# Mutating a minibinder against an ArnR1-like winged helix domain

The starting design was a helical minibinder of 73 residues, modeled against an ArnR1-like winged helix-turn-helix domain-containing protein from Aeropyrum. Every structure and binding outcome described here was computed, and none was measured.

Target sequence: MLEVARRSRVEIIIDVLEALQDEGPMTPTRLATVANMPYDRLQTVLEPLVAKGLVRVRDMGRSKQVEITREGVRALHDLKRVRRLLSDLGFA

Starting binder sequence: NEIEEMARKLEELKEAVSRLRRYFFGGEEEEEEEEEEEEEESYDAWLQDLREYLERLLRRAYRRLAELEAQQQ

Predicted complex (target, then binder):
């Protein structure tokens, strides 16, 4: 019921991918903080992104690093385009 | 002309949504395959929600265009 506080699926994916593009690889814990969501929710969001090759998780021995892939960058570009077109069309 | 501009933006939106579907669903349903691997594991409810959101979005956009066309008469 919280129409204004809720991010759409598109915005959630943008926040995750944009954080990775802007700040580079980071741990899932930090990514959850940057993308403003609880860790458990981030894991739910990451699962399909990894499965579709938009992000990948690398084991760095002491920690895991999430990073955006080339396909992820393409997806991010199109997600931002959808967001912009929605604004232009008045769906806001 | 404003109807034409909106129609143009709707085509851009349709193309962008089509590419998003390829990123998120292209290896399973984009081919319209019908086969059984689709039930293999529908990804999770999160991906299904995304698919439904994109469909509703396109439907709303085209409905808005139809309403505008009706007003221009």
């Amino acid at each position: 019921m919280l129409e204004v506080a809720r991010r759409s699926r598109v915005e959630i994916i943008i926040d995750v991918l944009e954080a990775l593009q802007d700040e580079g690889p980071m741990t899932p814990t930090r990514l959850a903080t940057v993308a403003n969501m609880p860790y458990d929710r981030l894991q739910t969001v990451l699962e399909p992104l990894v499965a579709k090759g938009l992000v990948r998780v690398r084991d760095m021995g002491r920690s895991k690093q999430v990073e955006i892939t080339r396909e992820g960058v393409r997806a991010l570009h199109d997600l931002k385009r959808v967001r912009r077109l929605l604004s232009d069309l008045g769906f806001a | 002309n404003e109807i034409e501009e909106m129609a143009r933006k709707l085509e851009e939106l349709k193309e962008a949504v089509s590419r998003l579907r390829r990123y998120f669903f292209g290896g399973e349903e984009e081919e319209e395959e019908e086969e059984e691997e689709e039930e293999e594991e529908s990804y999770d409810a999160w991906l299904q929600d995304l698919r439904e959101y994109l469909e509703r979005l396109l439907r709303r956009a085209y409905r808005r265009l139809a309403e505008l066309e009706a007003q221009q008469q």

The binder rested on the target through its first and third helices. Helix 1 lay along the target's C-terminal helical stretch, from Glu71 to Leu89, and also reached its Ile13, Leu49 and Leu54. Helix 3 touched the target near Arg9, Pro48 and Phe91. Salt bridges joined the binder's Lys9, Arg19 and Asp49 to the target's Asp88, Asp78 and Arg9, respectively.

Each candidate added one mutation to the template, meaning the best design so far, and was compared with it.

## 1. L20K

The binder's Leu20, in helix 1, packed against the target's Asp78, Leu79 and Val82. With lysine there, the predicted interaction was far weaker than the template's, and the mutation was discarded.

No reliable bound arrangement emerged, so new contacts could not be assigned. Despite the nearby aspartate, burying a charge against leucine and valine was probably too costly.

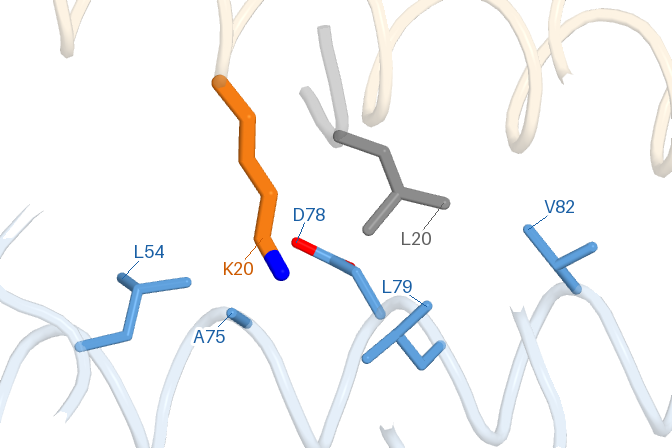
L20K laid onto the earlier design's pose near target Asp78, Leu79 and Val82, with the old side chain gray, the new one orange and target residues blue. These views use one predicted model apiece and draw its polar contacts as dashes; the text goes by what most predictions agree on, which may be fewer bonds.

## 2. Y23F

The binder's Tyr23, in helix 1, touched the target's Glu71, Arg74, Ala75 and Asp78 and hydrogen-bonded to Asp78. Modeling suggested that Y23F lowered affinity, so tyrosine stayed.

Phenylalanine kept the target's Arg74 and Ala75 and reached Leu54, but lost Glu71 and Asp78. The missing hydroxyl likely mattered, since a bare ring cannot replace its hydrogen bond.

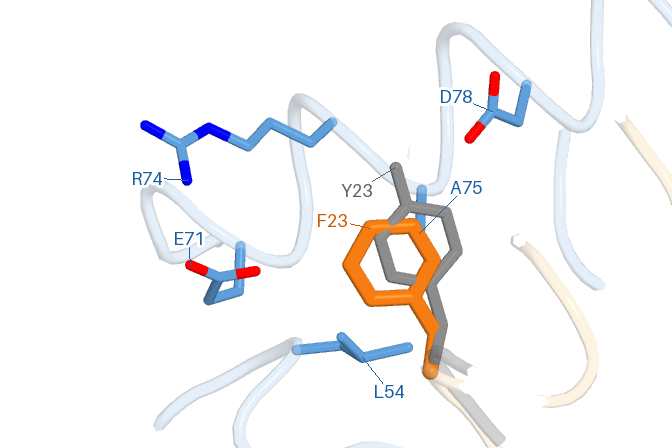
Y23F beside target Leu54, Glu71, Arg74, Ala75 and Asp78.

## 3. R64K

The binder's Arg64, in helix 3, lay against the target's loop residue Phe91. With R64K, the binder was expected to bind better, and this candidate became the template.

Lysine preserved both the positive charge and the contact, while the binder's Tyr23 picked up the target's Leu54. These small differences did not clearly explain the gain.

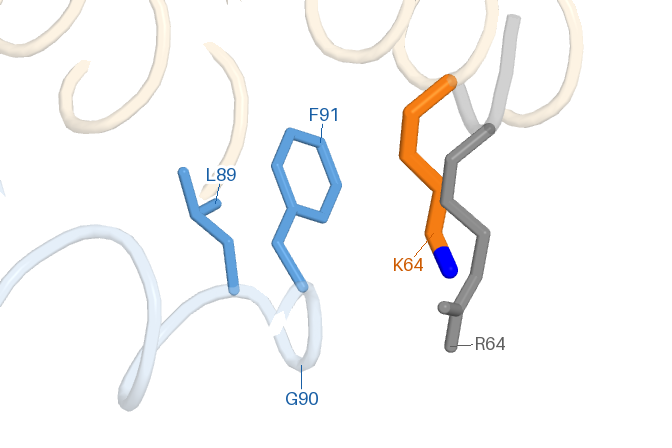
R64K near target Leu89, Gly90 and Phe91.

## 4. M6F

The binder's Met6, early in helix 1, packed on the target's Leu89. The M6F candidate made a stronger predicted interaction and took over as the template.

Phenylalanine met the same leucine, perhaps offering it a broader, more rigid nonpolar surface. Elsewhere, the binder's Glu12 formed a salt bridge with the target's Arg81, and its Trp46 and Tyr53 reached the target's Ile12 and Ser8, respectively. The binder's Tyr23 let go of target Leu54. Some of the benefit may therefore have come from a resettling of the interface.

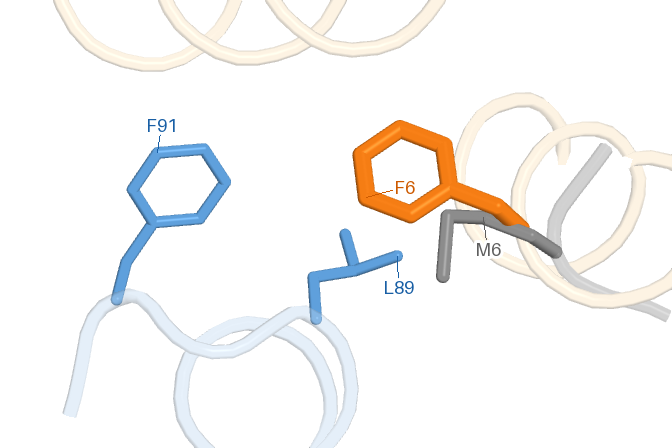
M6F near target Leu89 and Phe91.

## 5. W46D

The binder's Trp46, in helix 3, covered the target's Arg9, Ile12, Ile13, Thr44 and Val45, with a backbone hydrogen bond to Arg9. Modeled affinity fell upon W46D, and the template was unchanged.

Aspartate made only a salt bridge to that arginine. The binder also lost Asp49's packing on it and Phe24's backbone hydrogen bond to target Lys52. An ion pair apparently could not make up for uncovering a largely hydrophobic patch.

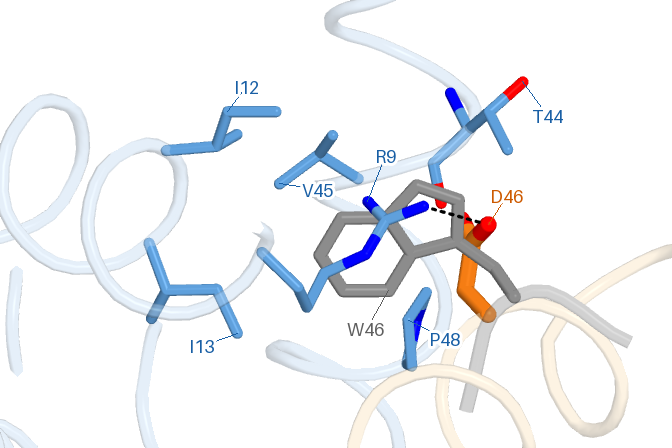
W46D among target Arg9, Ile12, Ile13, Thr44, Val45 and Pro48.

## 6. F24L

The binder's Phe24, in helix 1, sat among the target's Ile13, Leu49, Leu54 and Leu79 and made a backbone hydrogen bond to Lys52. With leucine in its place, binding was predicted to be worse, so the mutation was dropped.

Leucine only grazed the target's Lys52 and Leu54. The binder's Tyr23 and Tyr53 also lost target Glu71 and Val10, respectively. Though hydrophobic, leucine was probably too small to fill this pocket.

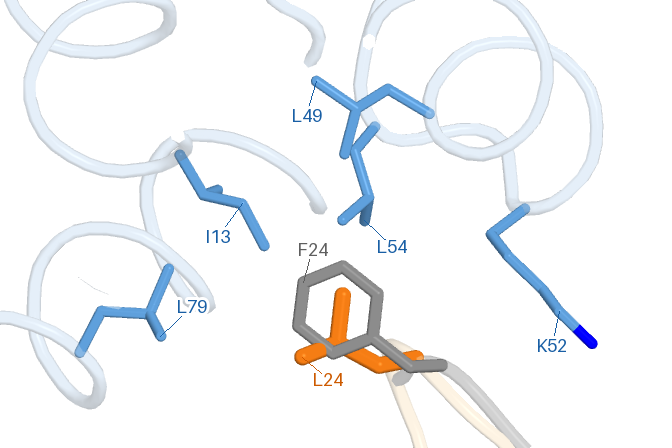
F24L among target Ile13, Leu49, Lys52, Leu54 and Leu79.

## 7. W46L

This mutation put leucine in place of the binder's Trp46, which spanned the target's Arg9, Ile12, Ile13, Thr44 and Val45. The computed interaction lost strength, and tryptophan was retained.

Leucine reached only the target's Arg9 and Val45. The binder's Leu13, Leu20 and Leu50 also lost target Leu86, Val82 and Arg9, respectively. In this template, the smaller side chain seemed to cover too little of the patch and to loosen packing elsewhere.

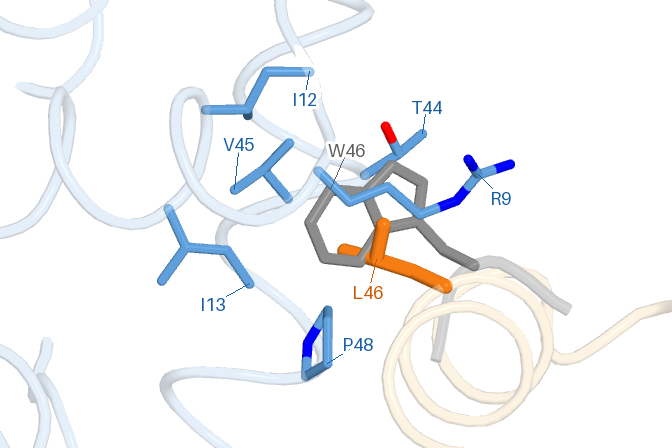
W46L beside target Arg9, Ile12, Ile13, Thr44, Val45 and Pro48.

## 8. L50Y

The binder's Leu50, a helical turn beyond Trp46, packed on the target's Arg9. Modeling suggested a large loss of affinity upon L50Y, which was not kept.

Tyrosine touched the target's Val10 and Leu79 instead, while the binder's Trp46 came away from target Ile12, Thr44 and Val45. The bulky ring probably made its own contacts at the expense of its neighbor's.

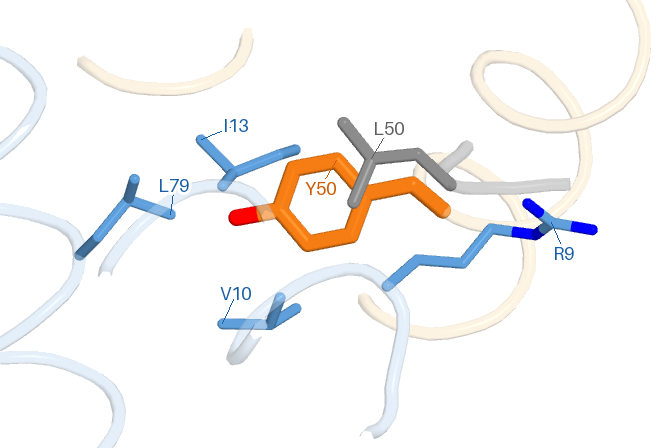
L50Y near target Arg9, Val10, Ile13 and Leu79.

## 9. L54Q

The binder's own Leu54, in helix 3, only brushed the target's Val10. With glutamine substituted, the binder was expected to bind far worse, and the template stood.

Glutamine found no consistent partner on the target, and the binder's Trp46 and Tyr53 lost target Ile12 and Ser8, respectively. So light an original contact hardly explained the size of the drop. Leucine may have supported the binder's hydrophobic core, a role a polar amide would fill poorly.

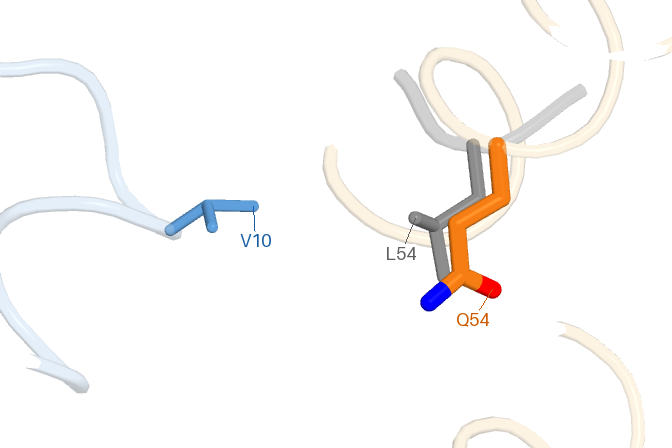
L54Q near target Val10.

## 10. F24Y

This mutation added a hydroxyl to the binder's Phe24, whose ring lay among the target's Ile13, Leu49, Leu54 and Leu79. The predicted interaction was much weaker, so phenylalanine remained.

Tyrosine kept the target's Leu54 but otherwise shifted to Arg74 and Ala75, and the backbone hydrogen bond to Lys52 disappeared. The binder's Tyr23 lost target Glu71 and Arg74, and its Arg19 stopped packing on Asp78. The pocket likely had neither room nor a partner for the hydroxyl, so the displaced ring disturbed its neighbors.

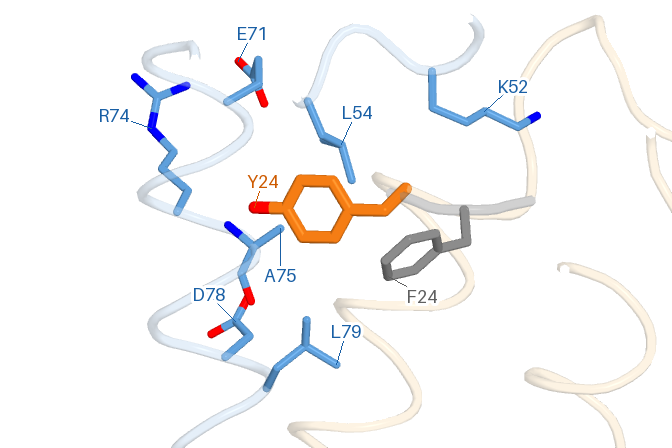
F24Y with target Lys52, Leu54, Glu71, Arg74, Ala75, Asp78 and Leu79.

## 11. K9Y

The binder's Lys9, in helix 1, packed along the target's Leu85, Asp88 and Leu89 and formed a salt bridge with Asp88. Modeling indicated lower affinity upon K9Y, and it was set aside.

Tyrosine touched the same residues but could not form the salt bridge, and the binder's Leu13 lost target Leu86. Lysine probably suited this spot because it combines a nonpolar stem with a charged tip.

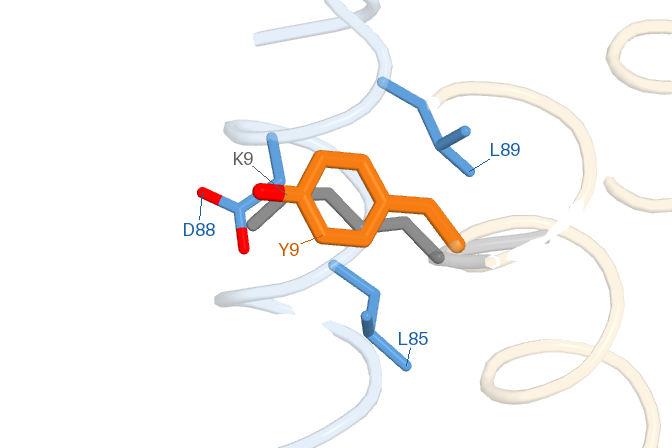
K9Y beside target Leu85, Asp88 and Leu89.

## 12. Y23F

Y23F was tried again, now alongside M6F and R64K. The binder's Tyr23 still touched the target's Glu71, Arg74, Ala75 and Asp78 and hydrogen-bonded to Asp78. The candidate was predicted to bind worse and was not adopted.

Phenylalanine held only the target's Arg74 and Ala75. A loss in both backgrounds strengthened the inference that the hydroxyl was useful.

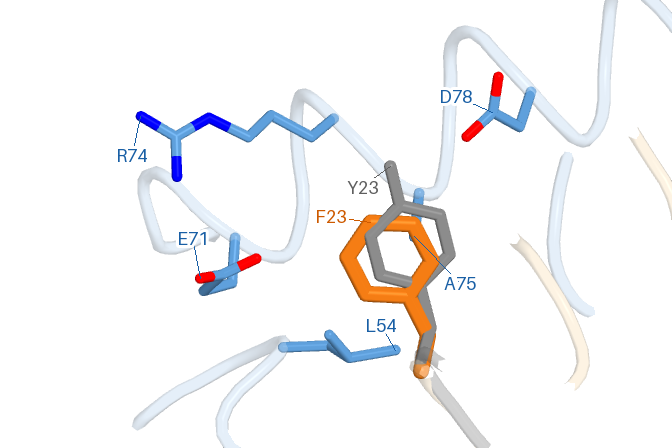
Y23F near target Leu54, Glu71, Arg74, Ala75 and Asp78.

## 13. L57W

The binder's Leu57, in helix 3, packed against the target's Leu86. With tryptophan there, the computed interaction weakened, so leucine stayed.

Tryptophan kept that contact and added the target's Phe91. The binder's Trp46 traded target Ile12 for Pro48, and its Leu50 gained Ile13. The contacts did not explain the loss, though the large ring may have shifted helix 3 into a poorer fit.

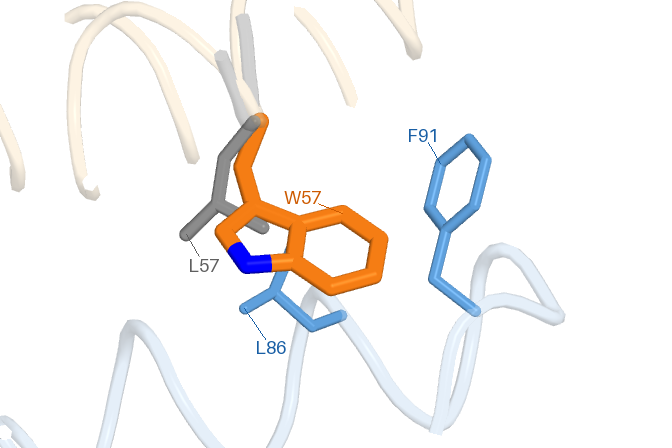
L57W beside target Leu86 and Phe91.

## 14. E12V

The binder's Glu12, in helix 1, formed a salt bridge with the target's Arg81 and packed on Leu85. Upon E12V, modeled affinity declined, and glutamate was kept.

Valine retained only the target's Leu85. The binder's Lys9 also lost its salt bridge to target Asp88, and its Leu13 and Leu20 lost Leu86 and Val82, respectively. Removing the charge, together with valine's poor helix propensity, probably unsettled helix 1.

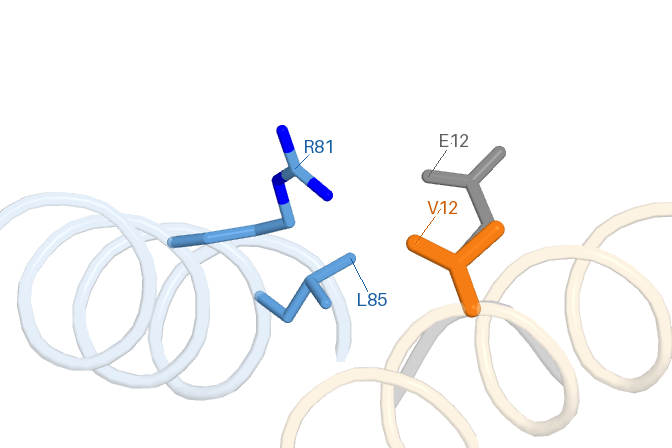
E12V beside target Arg81 and Leu85.

## 15. Y53E

The binder's Tyr53, in helix 3, rested on the target's Ser8 and Val10. With Y53E, the binder was expected to bind better, and the candidate became the template.

Glutamate packed on the target's Ser8 and Arg9 and hydrogen-bonded to Ser8 and to the backbone of Arg9 and Val10. A target helix begins here, and the first turn of a helix exposes backbone NH groups. The carboxylate likely capped them, which the aromatic ring could not do.

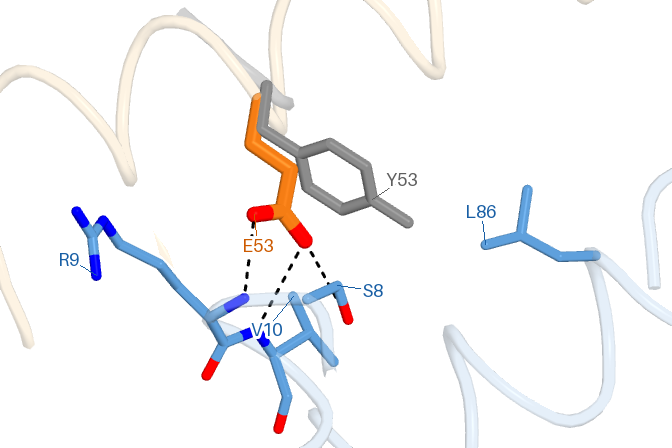
Y53E near target Ser8, Arg9, Val10 and Leu86.

## 16. Y43R

The binder's Tyr43, early in helix 3, touched the target's Glu47. With arginine there, the predicted interaction kept about the same strength, and the template was left as it was.

Arginine made no lasting contact with the target, despite the opposite charge nearby. The tyrosine contact therefore seemed to contribute little.

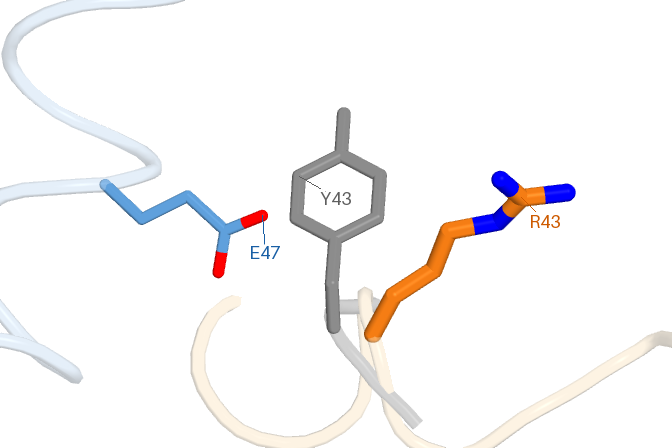
Y43R near target Glu47.

## 17. W46L

W46L was revisited in the template carrying Y53E, where the binder's Trp46 packed on the target's Arg9, Ile12, Ile13, Thr44 and Val45. Modeling suggested that affinity was roughly retained, and the template kept its tryptophan.

Leucine now reached the target's Arg9, Ile13, Val45 and Pro48. The binder's Asp44 gained target Pro48, and its Glu53 packed on Val10. Since Y53E was the only difference from candidate 7, its hydrogen bonds may have steadied helix 3 enough for a smaller hydrophobic residue to serve.

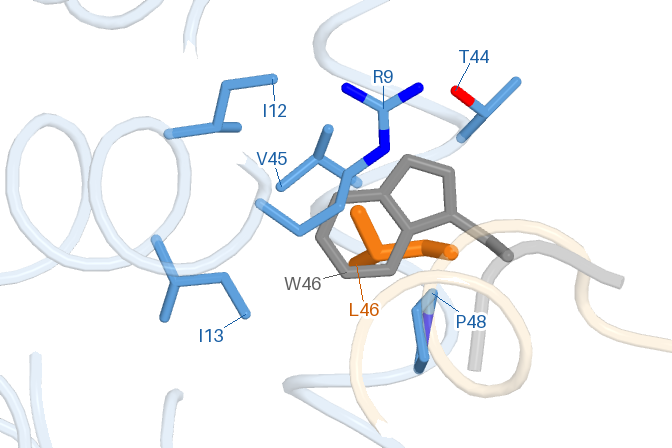
W46L among target Arg9, Ile12, Ile13, Thr44, Val45 and Pro48.

## 18. E37D

The binder's Glu37 lay in a loop, with no persistent target contact. With E37D, the binder was predicted to bind about equally well, and the mutation was not carried forward.

Aspartate likewise stayed clear of the target. Shortening an acidic side chain away from the interface presumably changed little.

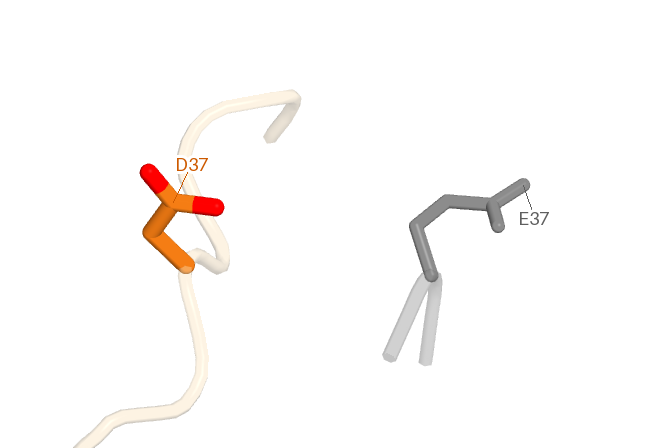
E37D with the old binder laid onto the new pose, and no target residue close enough to be drawn.

## The resulting design

The best design was candidate 15, carrying M6F, Y53E and R64K. It was predicted to bind far better than the starting design, and its interface was modeled with confidence.

Final binder sequence: NEIEEFARKLEELKEAVSRLRRYFFGGEEEEEEEEEEEEEESYDAWLQDLREELERLLRRAYRKLAELEAQQQ

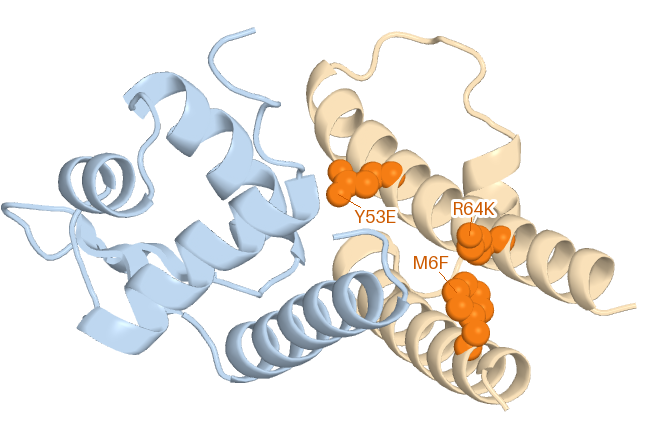
The whole final complex, with the target pale blue, the binder pale orange and the side chains that differ from the start as orange spheres.

## What this target wants from a binder

On the binder's helix 1, the predictions favored close hydrophobic packing: Phe6 against the target's Leu89, Leu20 against its Leu79 and Val82, and Phe24 in the pocket formed by its Ile13, Leu49 and Leu54. They also favored matched polar partners alongside, with the binder's Lys9, Glu12 and Tyr23 meeting the target's Asp88, Arg81 and Asp78, respectively.

On helix 3, they favored glutamate at position 53 to cap the target helix beginning at Arg9. Position 46 did best with a hydrophobic side chain, either tryptophan or, once Glu53 was present, leucine. Leucine was preferred at binder positions 50, 54 and 57, and lysine over arginine at 64. Positions 37 and 43 tolerated the substitutions tried.

The predictions argued against a charge at binder position 20 or 46, a smaller or hydroxyl-bearing side chain at 24, a polar one at 54, and bulky rings at 50 or 57. They also disfavored giving up the salt bridges at 9 and 12 or the hydrogen bond at 23.